Mutating a minibinder against a Mycena Y3-like protein

The target is the glycan binding protein Y3-like domain-containing protein from Mycena.

Target sequence: MITFRGLLSTVVLSMFISPSLGQSVNLSCATGLSGDCSDLITGFCQSIQGVTIGQLNTVSQCFNRVNGTKCDLTAWNQNTAVAPPETACETALRTVSALCPSGGEASVAGTTFQFFIDPNAGACGLPPGT

Starting binder sequence: VRDFAFIFKAIRRFMRNLIRQGLGVDAELLDRVERLLDALEADADDDDDDDGSSSYRFRFNFRELRAALEAGDWEGIVRYIERLRREFRRERR

In silico complex, binder last:
Amino acid sequence: MITFRGLLSTVVLSMFISPSLGQSVNLSCATGLSGDCSDLITGFCQSIQGVTIGQLNTVSQCFNRVNGTKCDLTAWNQNTAVAPPETACETALRTVSALCPSGGEASVAGTTFQFFIDPNAGACGLPPGT
Amino acid sequence: VRDFAFIFKAIRRFMRNLIRQGLGVDAELLDRVERLLDALEADADDDDDDDGSSSYRFRFNFRELRAALEAGDWEGIVRYIERLRREFRRERR
């Protein structure tokens, strides 16, 4: 089967629309406040790589930025308790940061995690229990 | 105080994930939750924005929210969201 019936238009559209999204990343961009949180990604991903996260549980971290804004980064496990793979965390969050000026979410196929990275207004709140 | 923006974004993303996984959550219920979140975001600045905390880590889970969504339990959803709001507000003195 060298030529396929009715597929030429679809293939052409796919080639022009989103080759940079990567085949293994599911991406959704947020709207609203724009901000750059990308310098925090490696530190966050490394800090959670040994942290077992239960099913439907999250780990989030807030970082104050200059000019009255903050960054919120999150790892969410959708399935059986496991630590998030550092490379999946990096891939997901860097893809969001490259394509989504107001942050968003992404997941890497083959993992149970979704990762969020979001610029938000205001400062980080007080730690729980303070 | 925390303005809840990241919590509301997380909840919306969780609900979208339930739909993507093919879970039979009532679309009218999901729309009602979206409207609740919109209303709460409109009122999110009831604490002073200049808390001064440098950074913190927070953990929460979606187990209770998932159960309430699957059961169509509106009161359970509201209770869950209100508890998350109280957790952040309880840190005021």

All structures and outcomes here come from a model's predictions, not from laboratory measurements.

1. The binder mutation F62W was predicted to diminish binding. In a loop just after the binder's strand, F62 had rested against target T58 and W76. Tryptophan kept the backbone hydrogen bond to target L56 and added contacts with L56 and T58, but lost W76. The larger ring may have fitted less well, and the starting design remained the parent.

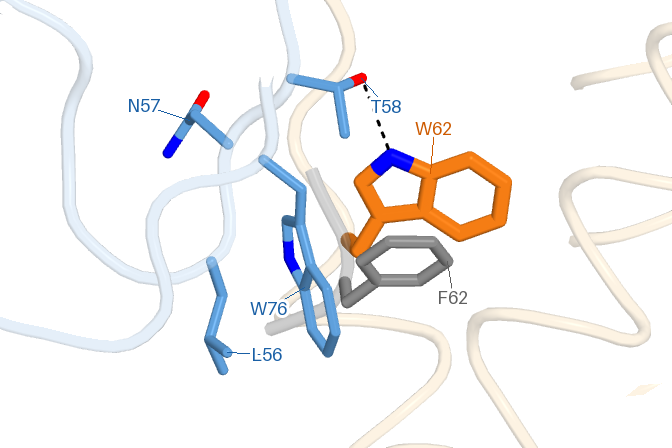
F62W with target L56, N57, T58 and W76; in the close-ups the old side chain is gray, the new one orange and target residues blue. Dashes in these pictures mark polar contacts in a single prediction; the description keeps to bonds found in a majority of the models.

2. R2A with S53A left computed binding about level. Both sit in binder loops. A2 traded arginine's faint contact with target C124 and G125 for packing on A121, while A53 kept the backbone hydrogen bond to target N64 and added one to C124. Neither original side chain seemed essential, and the parent was retained.

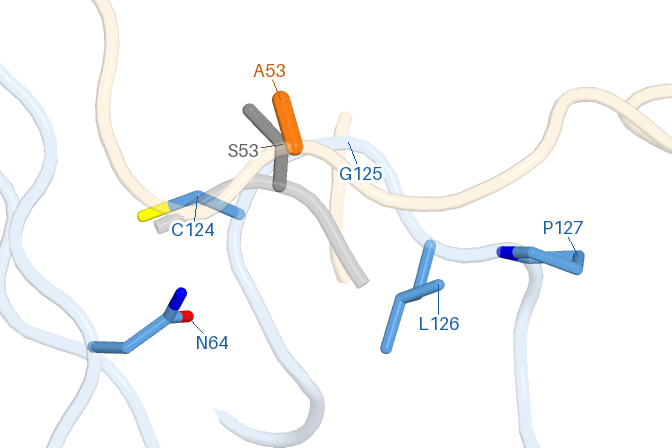
S53A with target N64, C124, G125, L126 and P127.

3. R66I came out far behind in the prediction. R66, in the binder's third helix, had lain against target L56, and with isoleucine the model could not place the binder reliably. A hydrophobic neighbor for leucine sounds reasonable, but a β-branched side chain may have suited this helical site poorly.

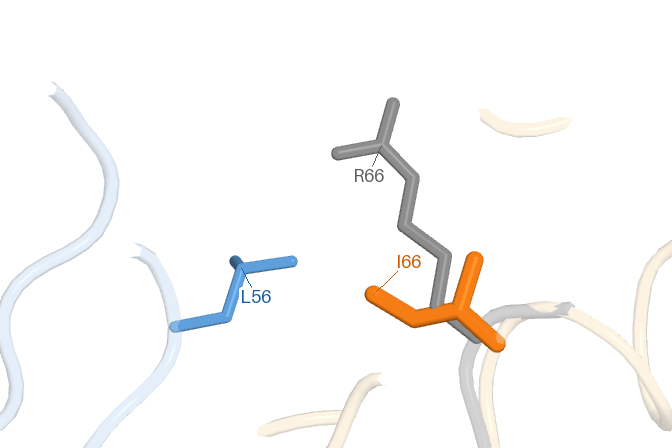
R66I with target L56.

4. With S55A and R66E together, computed binding went down. Alanine, in the binder's strand, lacked the hydroxyl that had bonded to the backbone of target C62, and it only grazed the surface. E66 still packed against target L56 despite the charge reversal. The missing hydrogen bond is a plausible cause, but the mutations were not separated.

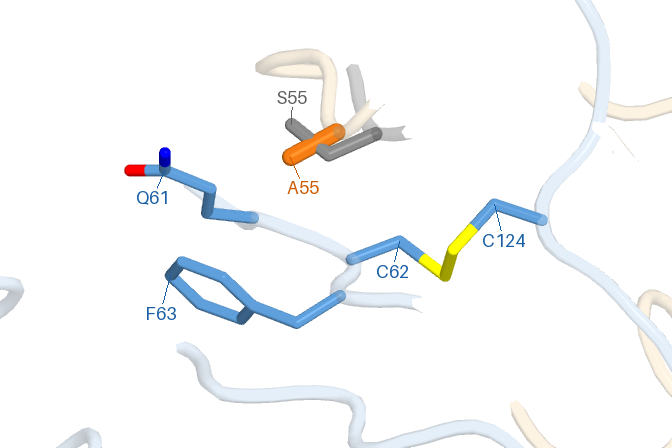
S55A with target Q61, C62, F63 and C124.

5. The K9R variant was predicted to bind much more weakly. From the binder's first helix, K9 had packed and formed a salt bridge with target D118, and hydrogen-bonded to N120. Arginine preserved the charge, yet no dependable binding arrangement emerged. The site probably depended on lysine's reach and compact tip as well.

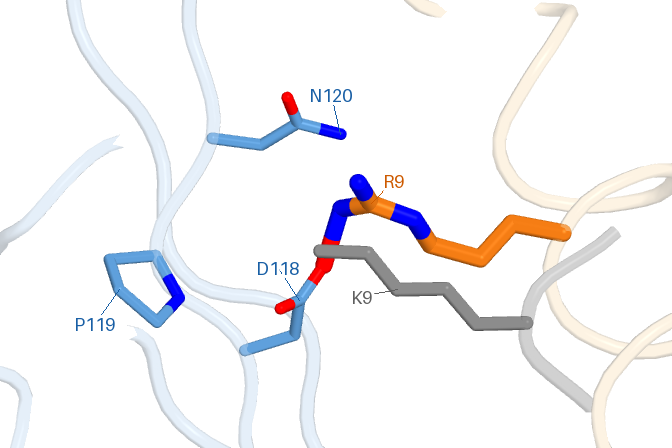
K9R with target D118, P119 and N120.

6. F14I plus N61D was predicted to boost binding, and this variant became the parent. In the first helix, I14 kept phenylalanine's contact with target W76 and also reached F116, while binder L18 settled against W76. In the strand, D61 added a hydrogen bond to its packing on target N57. Some contacts disappeared, including binder R16's salt bridge to target E105. Better hydrophobic fit, the new hydrogen bond or both could explain the gain.

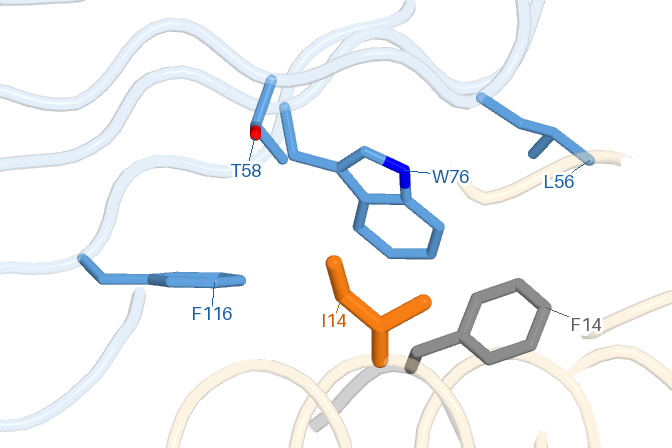
F14I with target L56, T58, W76 and F116.

7. S55N made no real difference to the score. In this parent, S55 hydrogen-bonded to target Q61 and packed on F63. Asparagine kept the packing and bonded to the backbone of target N64 instead, while binder S54 lost its own bond there. This looked like an even exchange, and it was not adopted.

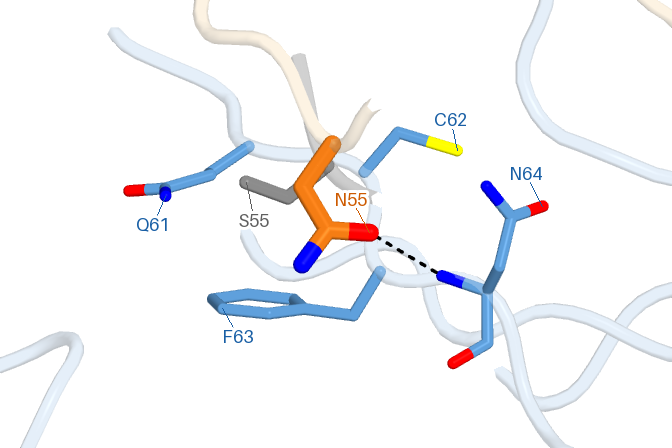
S55N with target Q61, C62, F63 and N64.

8. D49N with R59Y tied with the parent in the prediction and was not kept. Binder loop position 49 had no lasting target contact either way. In the strand, Y59 lay on target V59 just as arginine had, suggesting that this contact needed nonpolar surface more than charge.

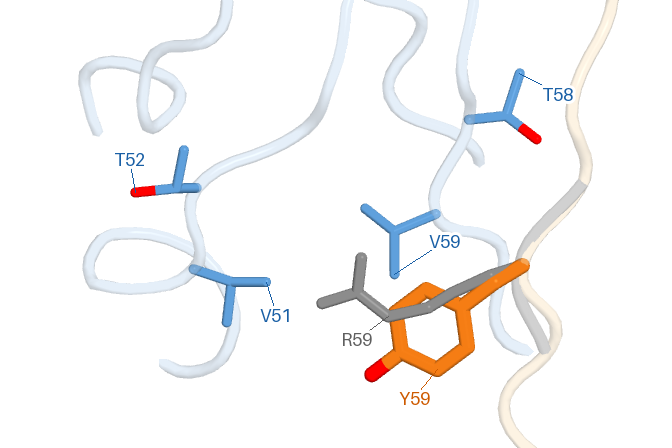
R59Y with target V51, T52, T58 and V59.

9. Computed binding fell steeply with K9L and Q21T, both in the first helix, and the model found no convincing complex. Leucine could not supply lysine's salt bridge to target D118 or hydrogen bond to N120, and threonine may have been too short to replace glutamine's bond to target Q78. The earlier K9R result makes position 9 a suspect, without clearing Q21T.

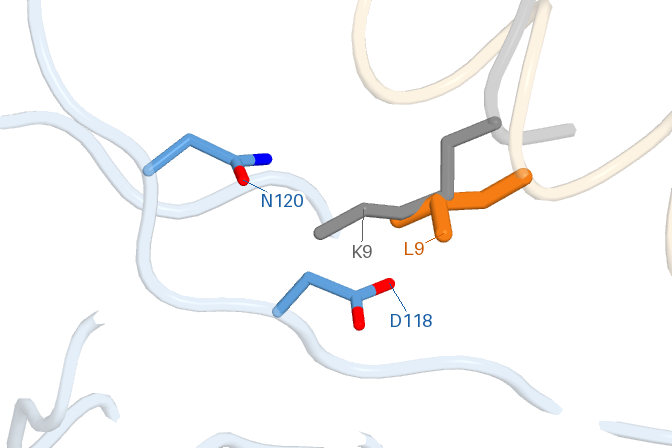
K9L, laid onto the parent's pose, with target D118 and N120.

10. The variant carrying N17Q and R93I was inferior by the score. In the first helix, N17 had packed on target W76 and hydrogen-bonded to E105 and Q114. Glutamine kept only the packing, perhaps because its extra length misplaced the amide. Binder position 93, at the C-terminus, made no stable target contact before or after, though an indirect effect remains possible.

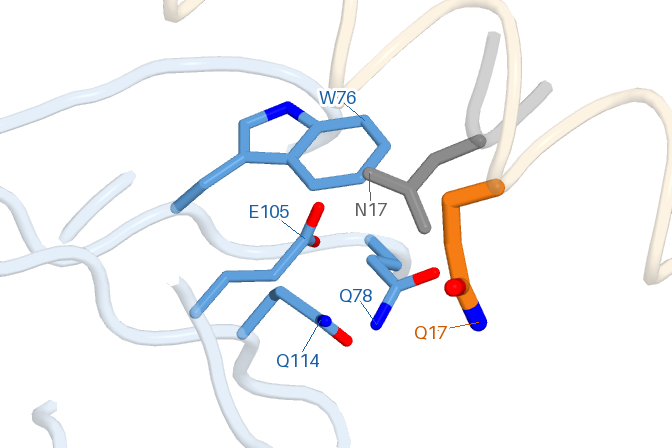
N17Q with target W76, Q78, E105 and Q114.

11. F6Y with F60M came out ahead in the prediction and became the new parent. In the first helix, Y6 still packed on target D72, gave up S60 and gained a hydrogen bond to T74, a natural partner for its hydroxyl. M60 preserved the strand's backbone bonds to target T58, and binder Y56 gained packing on target C62, C124 and G125. The hydroxyl is an appealing explanation, but neither mutation was tested alone.

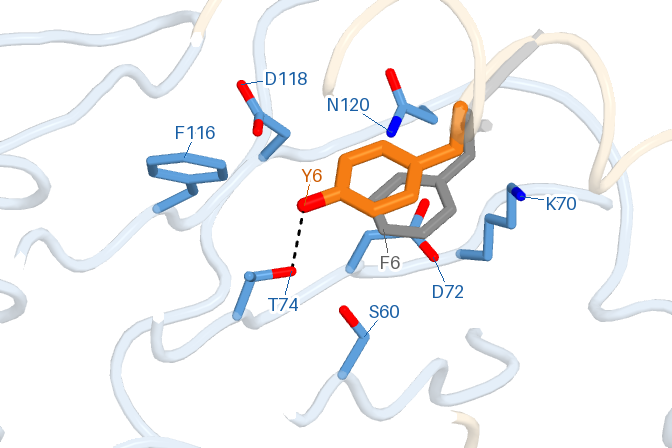
F6Y with target S60, K70, D72, T74, F116, D118 and N120.

12. S55M was predicted to bind more weakly. Methionine added packing on target Q61 to serine's contact with F63, but neighboring binder R57 lost its hydrogen bond to Q61. Taken with the alanine and asparagine variants, this suggested that a small polar residue suited this strand position best.

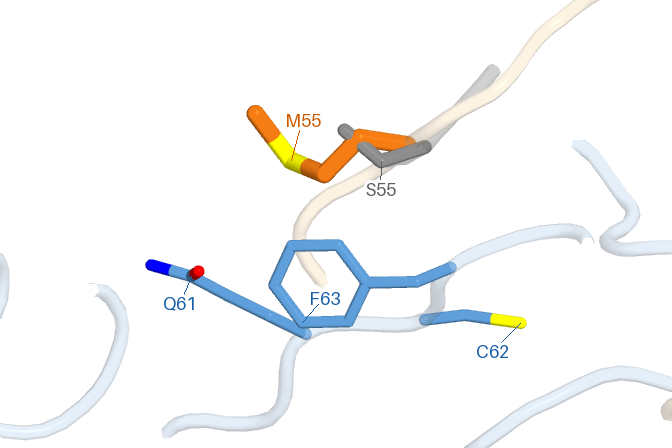
S55M with target Q61, C62 and F63.

13. F58A sent computed binding sharply down, leaving the binder's placement uncertain. F58 had paired through its backbone with target S60 and also packed against it. Alanine can make the same backbone bond, so the ring probably mattered, either at the interface or in holding the binder's strand in shape.

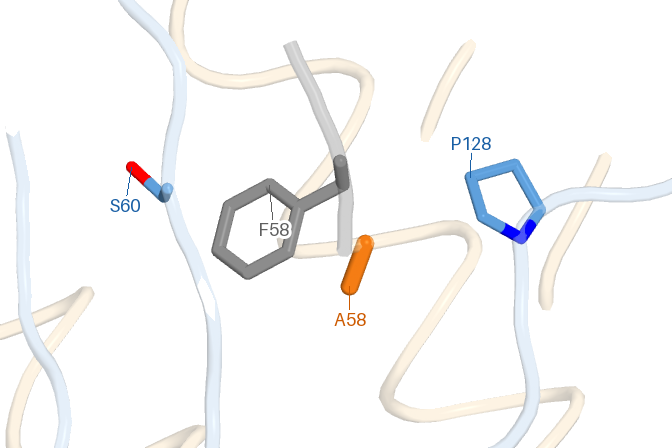
F58A, laid onto the parent's pose, with target S60 and P128.

14. N17V was superior by the score and was carried forward. Valine gave up asparagine's hydrogen bond to target E105 but packed on both W76 and Q114, and binder R20 formed a salt bridge with E105. Unlike the longer, polar glutamine, a compact hydrophobic side chain apparently suited the spot beside W76, with E105 finding another partner.

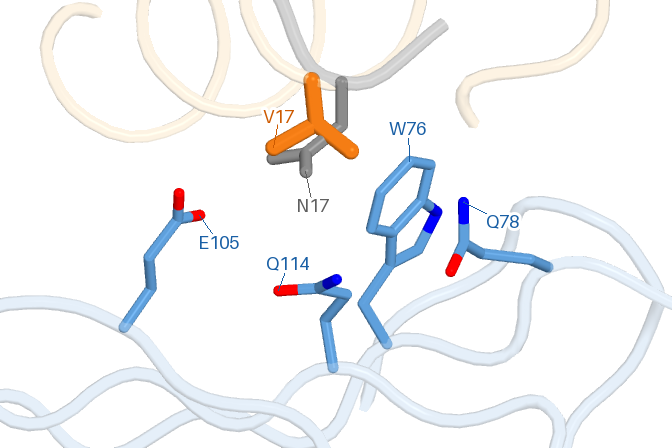
N17V with target W76, Q78, E105 and Q114.

15. L18R combined with F58Y was predicted to diminish binding greatly, and no reliable complex was obtained. Binder L18, in the first helix, had packed on target W76, and F58 on target S60 and Q61. A charge in the hydrophobic patch or a hydroxyl crowding the strand could each have been responsible.

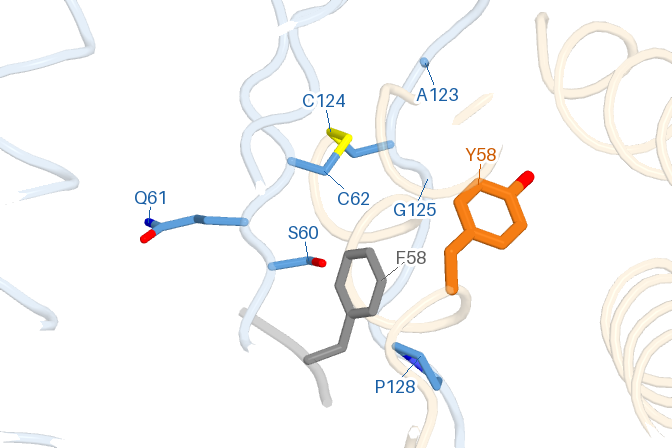
F58Y, laid onto the parent's pose, with target S60, Q61, C62, A123, C124, G125 and P128.

16. A10L with D49E left predicted binding essentially unchanged, so the parent stayed. In the first helix, L10 packed on target T74 and F116, where alanine had made no consistent contact. Loop residue 49 merely brushed target A123 instead of G125. The contacts do not explain why the added packing brought no gain.

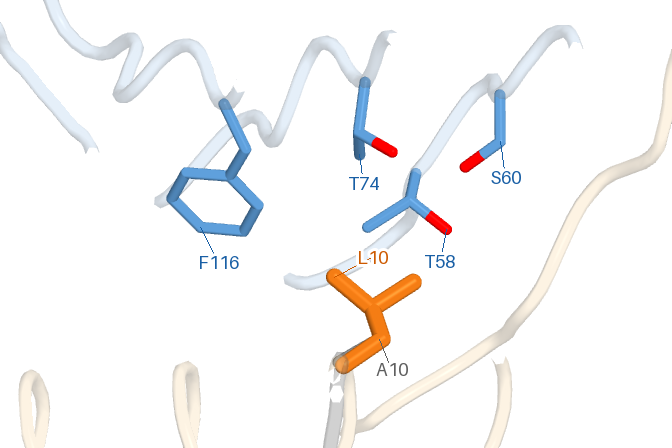
A10L with target T58, S60, T74 and F116.

The best design overall was the variant from trial 14, carrying F6Y, F14I, N17V, F60M and N61D. It was predicted to bind much more tightly than the starting design, with a confidently modelled interface.

Final binder sequence: VRDFAYIFKAIRRIMRVLIRQGLGVDAELLDRVERLLDALEADADDDDDDDGSSSYRFRMDFRELRAALEAGDWEGIVRYIERLRREFRRERR

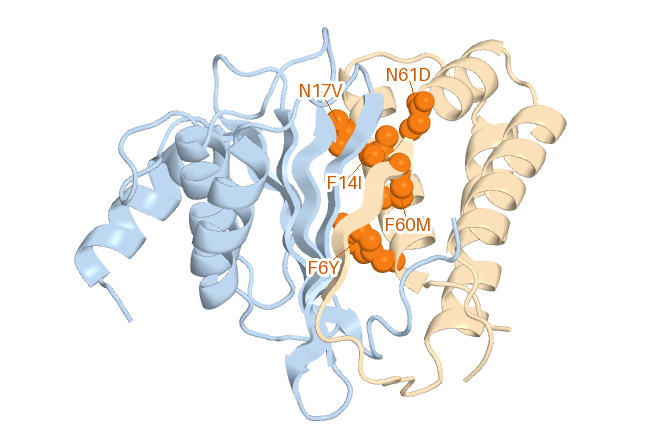
The whole final complex, with the target pale blue, the binder pale orange and side chains that differ from the start shown as orange spheres.

The predictions favor a binder that grips this target with both a strand and a helix. Binder residues 54 to 62 pair through their backbone with the target stretch from L56 to N64. Along that segment, the preferred side chains are a small polar one at 55 and phenylalanine at 58 and 62. R57 hydrogen-bonds to target S47 and Q61, while position 59 appears more tolerant. Just beyond, R66 rests on target L56.

On the helix, the predictions favor lysine at 9 for target D118 and N120, and aliphatic residues at 14, 17 and 18 around target W76, with I14 also reaching F116. Binder R13 and R20 supply positive charges for target D118 and E105. Y6, bonded to target T74, and D61, bonded to target N57, also belong to the favored design, although each arrived with another mutation.

The predictions argue most strongly against replacing K9, even with arginine, removing the F58 ring or putting isoleucine at 66. They also disfavor tryptophan at 62 and methionine at 55, where bulkier side chains made new contacts yet computed binding went down.